User: An exposed valine sits just past the end of a strand in my target, the chemoreceptor zinc-binding domain-containing protein from Sorangium cellulosum. A 69-residue minibinder is modelled against it.

Target: MDEGIASVVEALNRIPRLHTIASCQGNDEYHEASVWLRFGDWMEKLPEGRPILYDQAEFYCWFHRELFKRIPPENHKLTVDGVVGTNQLDFKLKFDNRVMEKMAAAIREIAAHLFLPGGRP

Starting binder: QEAVVFRLRLPKNPSPEKERAFLSAIRGKDRIVRETPDPEEAERRWRELVARYASRDIFEVEIRREAAQ

Modelled complex:
């Protein structure tokens, strides 16, 4: 893990069932930091009858909105990648590395608010 | 070995309607995976499904073939 993105990765790890797979802090020429994420307990811990893809999609919609509330939209992007024949989704968070500490703080706030009315995951 | 991969993205500040449509598309994908063992037919059904949502500007879509190594 790149040292310069450790604060964002640590903040993401506070969100239950969110897994950081890989990260890159970017550089001082292009400024794009990125984190590869997976969500859920697809390693056979999901409750019986719960569709794994729907749970992942609900996470995406929620996290996308929470980031939009807190970080200017020109500074970040959250995408969903997948393979047609499988139910595995990968989430890619890309952001301007000049907002690294603001992104970390925003994600810490998102994690703290999970226990308030209307909270999710 | 070839895989059909996709990338989706909601627009910034999506309406509740766009979020529901995105969830419906993913539910449709889950059904395609369960019901369509032939990969070529699954790809056709997935492309058809996402095209309906992309044409309504519900979410952004990219679909491509990649080596599955």

How do they meet?

Advisor: That valine is V84. Here, residues numbered above 50 are the target's, and the rest are the binder's. The binder's first strand pairs with V80, G82 and V84, the following loop passes H64 and F68, and its first helix lies along L53 to R65. All structures are computed, and every verdict on binding comes from scoring those models, not from measurement.

User: What does R7K/E19M/K29P do?

Advisor: R7 and E19 form salt bridges with D81 and R65, while K29 hydrogen-bonds to the backbone around V84. The variant ranks far lower than the start, which remains the parent sequence. The pose shifts, both bridges vanish and P29 makes no steady contact. Proline may also distort the helix.

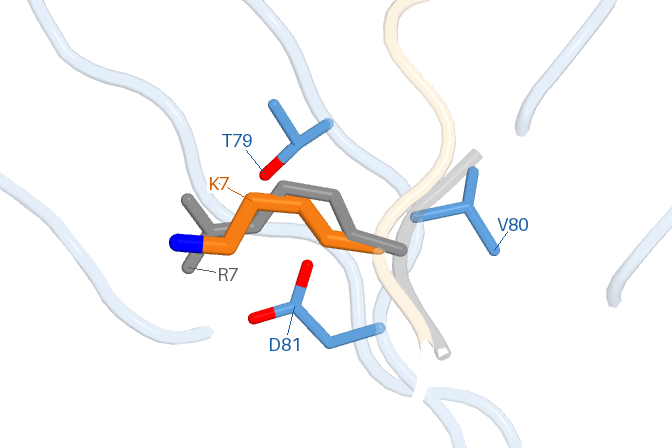
R7K beside T79, V80 and D81, with the old side chain gray, the new one orange and target residues blue. Dashes in these pictures mark polar contacts in a single prediction; a bond that most other predictions lack is treated as absent in the text.

User: And L10F/E43D?

Advisor: L10 rests against Y60, C61 and H64, and E43 grazes V84. The pair is far inferior by the score. Both keep their partners, though P11 loses its hydrogen bond to H64 and K12 leaves P73. The contacts hardly explain so large a drop.

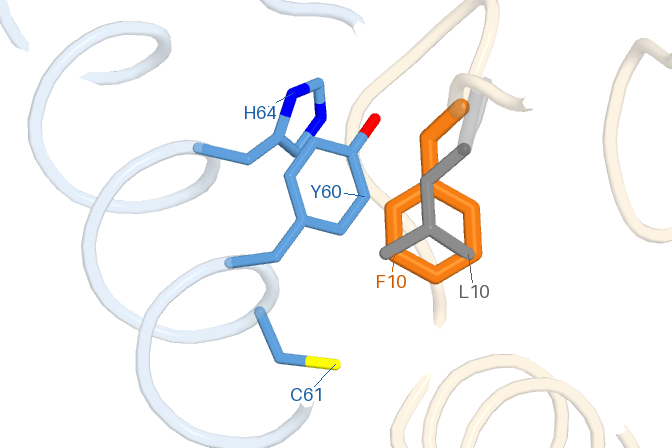
L10F beside target Y60, C61 and H64.

User: What about K29Y/D30Y?

Advisor: K29 touches L53 and bonds to the backbone of V83, V84 and T86; D30 hydrogen-bonds to N87. This variant ranks higher and becomes the parent sequence. Y29 lies against L53 and V84 and bonds to the backbone of V83, G85 and T86, while Y30 covers P51, L53 and Y54. Together, the rings probably bury more nonpolar surface while preserving hydrogen bonding to the target's loop.

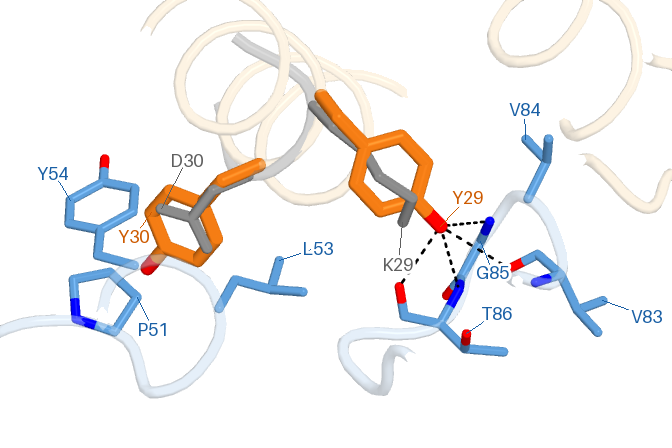
K29Y/D30Y among target P51, L53, Y54 and V83 to T86.

User: How does V4P/L23A/E43I fare?

Advisor: V4 pairs with V84, E43 skims it, and L23 contacts A57, E58 and C61. These mutations are predicted to diminish binding greatly. P4 keeps the pairing and I43 meets V84, but A23 scarcely reaches A57, and F22 leaves A57 and C61. Looser helix packing or a strained strand could be responsible.

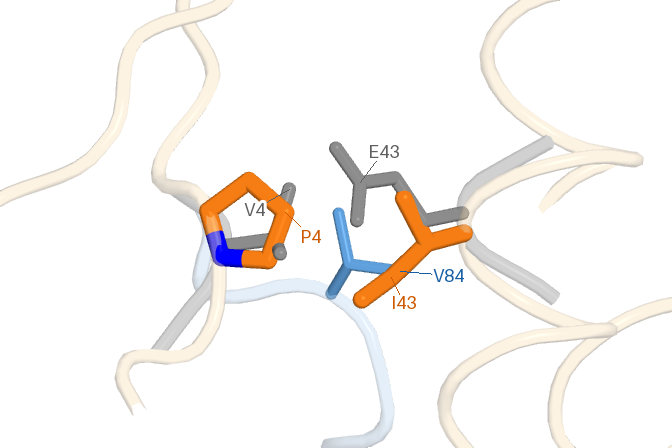
V4P/E43I around target V84.

User: What happens with L8I/L10R/L23S?

Advisor: L8 pairs with V80 through its backbone, while L10 and L23 lean on the target helix around C61. The result ranks far lower. I8 still pairs, but R10 leaves Y60 and C61, touching H64 and L78, and S23 retains only C61. Polar replacements may suit these largely nonpolar contacts poorly.

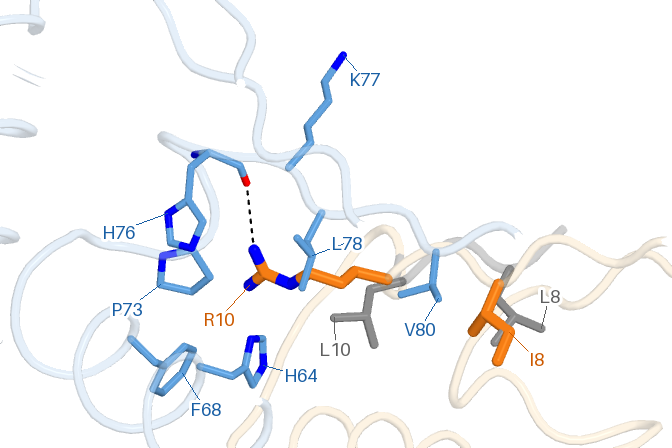
L8I/L10R near target H64, L78 and V80, with the old binder laid onto the new pose.

User: And A3F/L10F/P11D?

Advisor: A3 brushes V83, L10 sits against Y60, C61 and H64, and P11's backbone bonds to H64. The ranking is essentially unchanged, so the parent sequence stays. F3 settles on V83, F10 keeps leucine's partners, and D11 loses contact. Phenylalanine at 10 is thus tolerable in some company, perhaps offset here by F3.

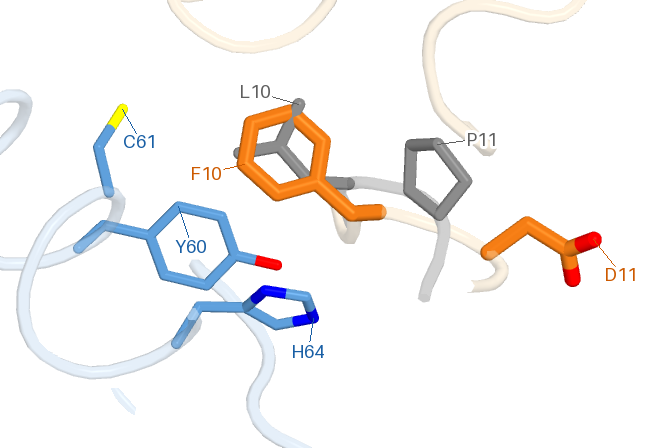
L10F/P11D with target Y60, C61 and H64.

User: What of R7H/F22I/A42W?

Advisor: R7 bridges to D81, F22 spans A57, Y60 and C61, and A42 hardly reaches V84. By the score, this variant is far inferior. H7 hydrogen-bonds to D81 and W42 meets V84 and G85, but I22 holds only C61. Losing the broad ring at 22 is one plausible cause.

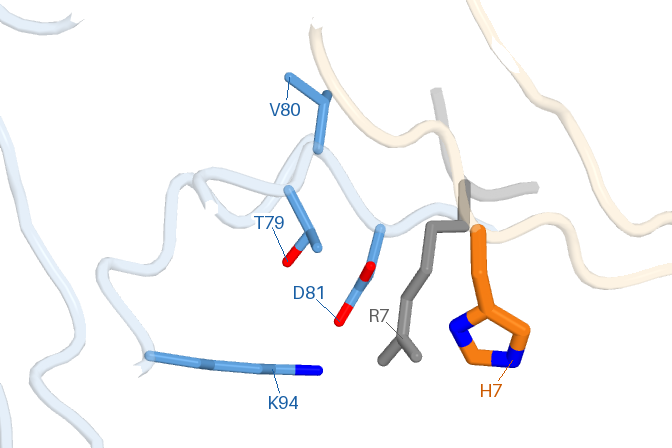
R7H near target T79, D81 and K94.

User: How about L23I/Y30F?

Advisor: L23 touches A57, E58 and C61; Y30 covers P51, L53 and Y54. The variant ranks about level and is not kept. I23 has the same partners, while F30 turns toward N87 and L89, and R27 gains salt bridges to D55 and E58. The hydroxyl at 30 seems dispensable here.

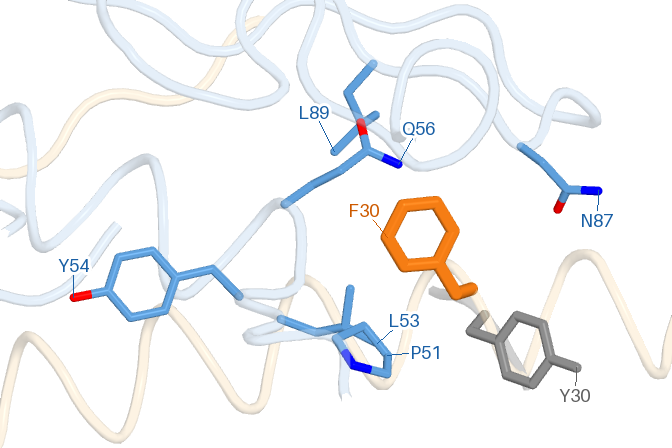
Y30F amid target P51, L53, Y54, N87 and L89.

User: What does F6K/R7V/P11H do?

Advisor: F6 nestles among G82, V83, V84 and L89, R7 pairs with D81's charge, and P11 bonds to H64. Predicted binding is sharply diminished. K6 retains only its backbone bond to G82, V7 only T79, and H11 nothing steady. Lysine is probably a poor cover for the hydrophobic patch, though the other losses may contribute.

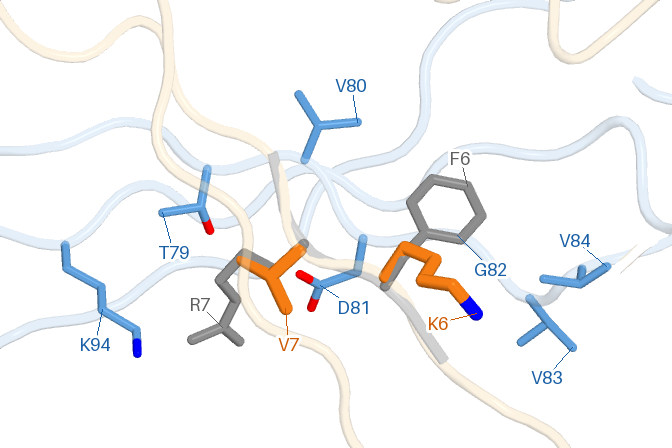
F6K/R7V along target T79 to V84.

User: And F22V/Y30F?

Advisor: F22 lies across A57, Y60 and C61, and Y30 across P51, L53 and Y54. This pair ranks lower. V22 loses A57, and F30 moves to Q56, N87 and L89. Since Y30F is tolerated alongside L23I, the smaller side chain at 22 is the likelier cause.

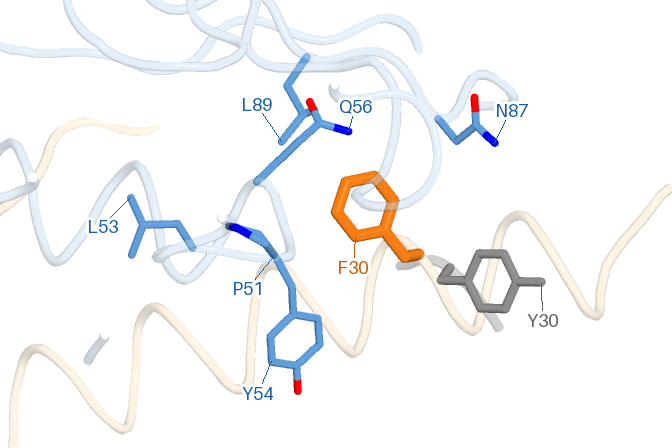
Y30F with target L53, Y54, Q56, N87 and L89.

User: What about L8F/K12P?

Advisor: L8 pairs with V80, and K12 touches F68 and P73. The score barely moves, and the parent sequence stands. F8 and P12 preserve those contacts. Position 8 binds through its backbone, which may explain why a larger side chain is accepted.

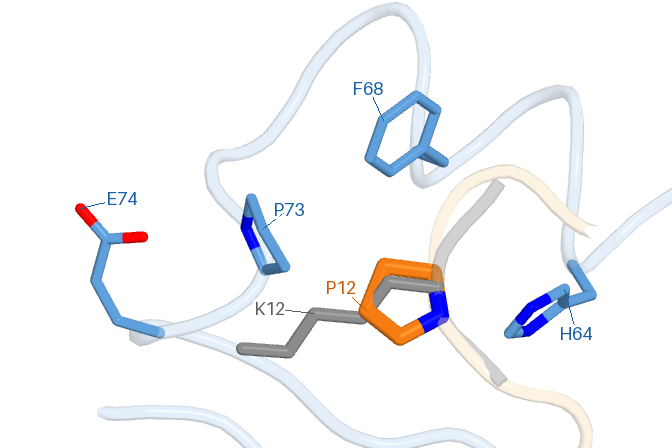
K12P near target H64, F68 and P73.

User: How does R7K/L8F/L10F compare?

Advisor: R7 bridges to D81, L8 pairs with V80, and L10's backbone bonds to Y60. The combination is inferior by the score. K7 loses the bridge, F8 still pairs, and F10 shifts toward L78 and V80, giving up the Y60 bond. F22 also leaves Y60, so rearrangement around that tyrosine may be the cost.

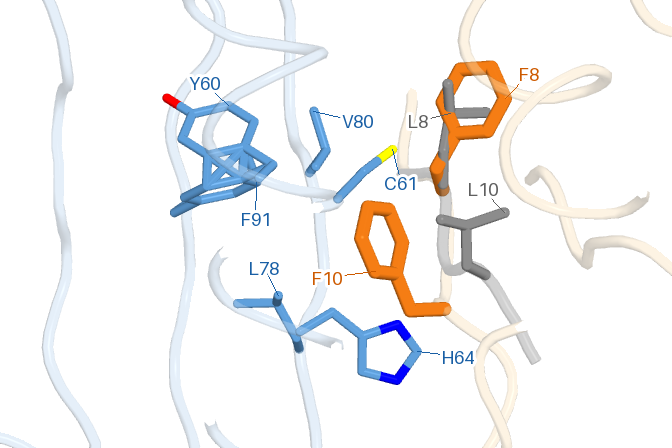
L8F/L10F among target Y60, H64, L78 and V80.

User: And L10T/Y29F?

Advisor: L10 contacts Y60, C61 and H64; Y29 touches L53 and V84 and bonds to the nearby backbone. This variant ranks far lower. T10 hydrogen-bonds to Y60 and L78 but rests only against H64. F29, lacking a hydroxyl, keeps just its V84 contact. Either the lost packing or the lost bonds could account for the fall.

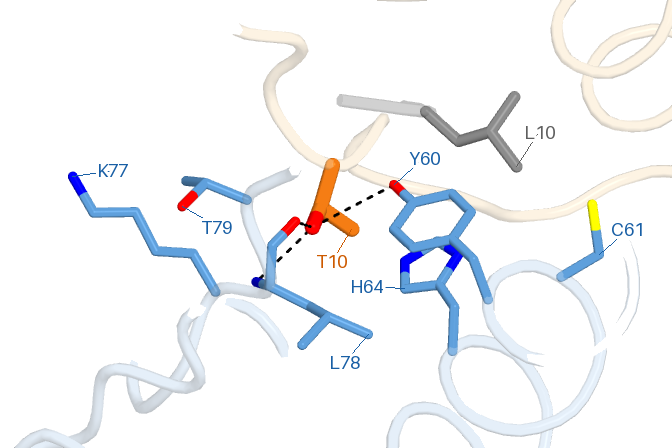
L10T beside target Y60, H64 and L78.

User: What happens with R7Q/R9M?

Advisor: R7 bridges to D81 near the positive K92 and K94, while R9 lies along K77 and T79. Predicted binding is about the same, and neither mutation is kept. Q7 touches T79 and hydrogen-bonds to D81, and M9 keeps arginine's partners. The salt bridge appears replaceable, perhaps because removing positive charge also eases repulsion.

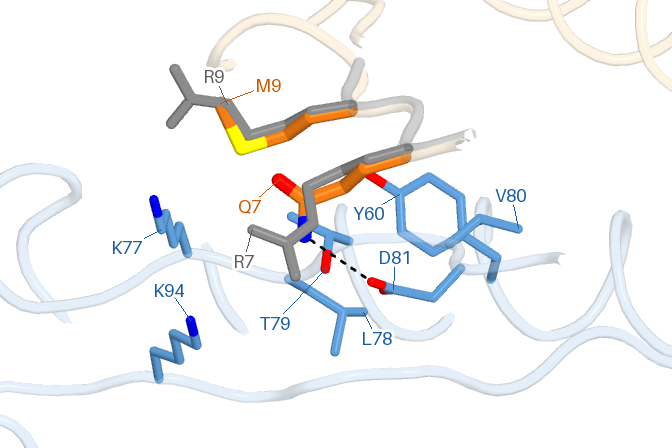
R7Q/R9M facing target K77, T79, D81 and K94.

User: What of L8R/L10V/F22V?

Advisor: L8 pairs with V80, and L10 and F22 share Y60 and C61. The variant is far inferior by the score. No reliable bound arrangement emerges, so its contacts cannot be read. Shrinking two hydrophobic side chains while adding a charge nearby may undermine the interface or the fold.

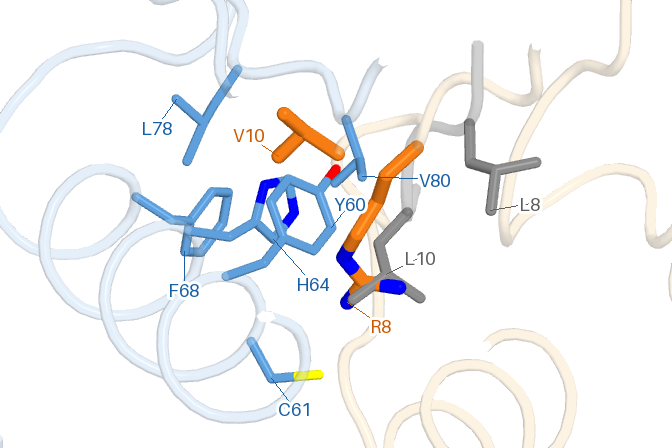
L8R/L10V near target Y60, H64 and V80, with the variant laid onto the earlier design's pose.

User: How about V5L/L10R/I26L?

Advisor: V5 grazes G82 and V83, L10 meets Y60, C61 and H64, and I26 touches L53, A57 and L89. The set is predicted to diminish binding substantially. L5 rests on V83, but L26 loses L53, and R10 swings toward P73 and H76. Arginine again abandons Y60, suggesting that this spot prefers a nonpolar residue.

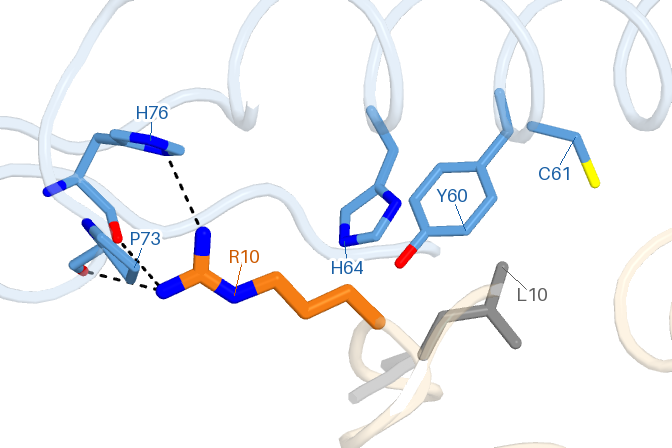
L10R with target Y60, H64, P73 and H76.

User: And K12I/L23N?

Advisor: K12 lies against F68 and P73, and L23 against A57, E58 and C61. This ranks on a par with the parent sequence, which stays. I12 keeps both partners, while N23 retains only A57. Leucine at 23 therefore seems nonessential, and the drops with L23A and L23S may owe much to the accompanying mutations.

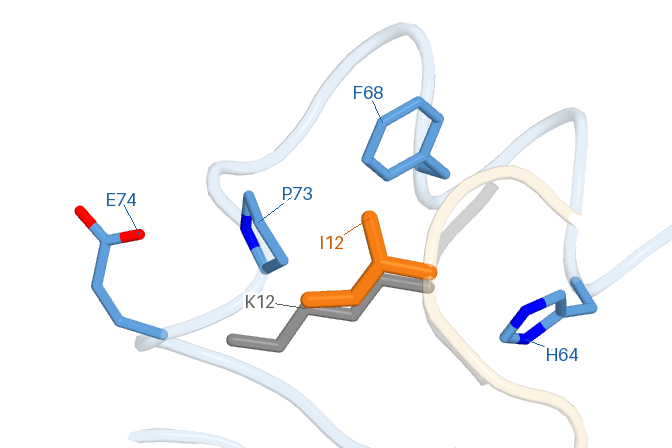
K12I beside target F68 and P73.

User: What does F6L/K12L/N13E do?

Advisor: F6 covers G82 to V84 and L89, K12 touches F68 and P73, and N13 touches F68. It ranks far lower. L6 keeps only the backbone bond, L12 holds only P73, and E13 stays on F68. Leucine, like lysine, misses the patch beneath position 6, suggesting that the ring's size and shape matter.

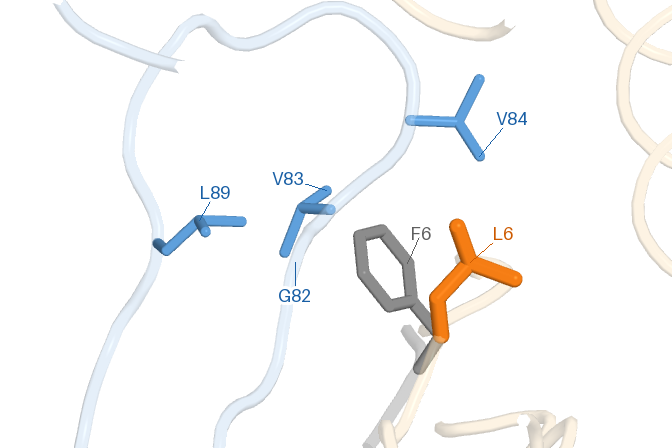
F6L over target G82, V83, V84 and L89.

User: What about K12P/N13E/P39R?

Advisor: K12 and N13 both touch F68, K12 also reaches P73, and P39 has no steady contact. This variant is predicted to boost binding and becomes the parent sequence. P12's backbone bonds to H64, E13 keeps F68, and R39 brushes V84 and G85. P14 gains R65 and F68, although L10 leaves C61. A stiffer, better-seated loop may help, but K12P also appears in a level variant, so no single mutation earns the credit.

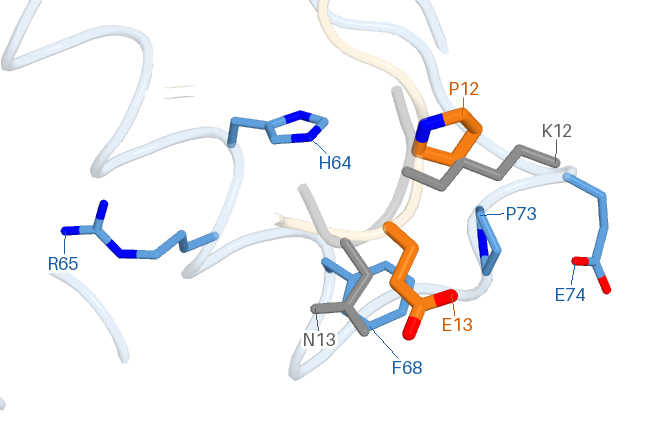
K12P/N13E near target H64, R65, F68 and P73.

User: Which design is best overall?

Advisor: The one carrying K12P/N13E/K29Y/D30Y/P39R ranks far higher than the start, with a confidently predicted interface.

Its sequence: QEAVVFRLRLPPEPSPEKERAFLSAIRGYYRIVRETPDREEAERRWRELVARYASRDIFEVEIRREAAQ

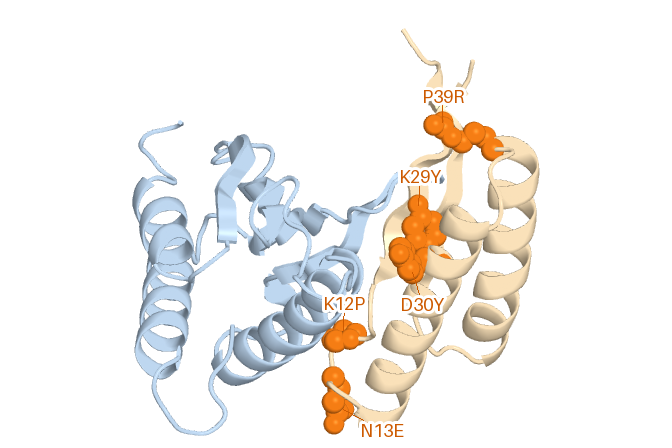
The final complex, with the target pale blue, the binder pale orange and side chains that differ from the start as orange spheres.

User: What does this target want from a binder?

Advisor: The predictions favor a strand whose positions 4, 6 and 8 pair with V84, G82 and V80, with phenylalanine at 6 covering the patch by L89. They favor a sizeable nonpolar residue at 10 and an aromatic ring at 22, both against Y60. Tyrosine suits 29, where it combines packing with hydrogen bonds to the target's backbone, and tyrosine or phenylalanine serves at 30. Arginine or glutamine at 7 can engage D81, and a proline-rich loop fits along H64, R65 and F68.

Positions 9, 12 and 23 look more forgiving. The predictions disfavor smaller side chains at 6 or 22, arginine or small residues at 10, and replacements at 29 that cannot hydrogen-bond. Because every variant combines mutations, these preferences for single positions remain inferences.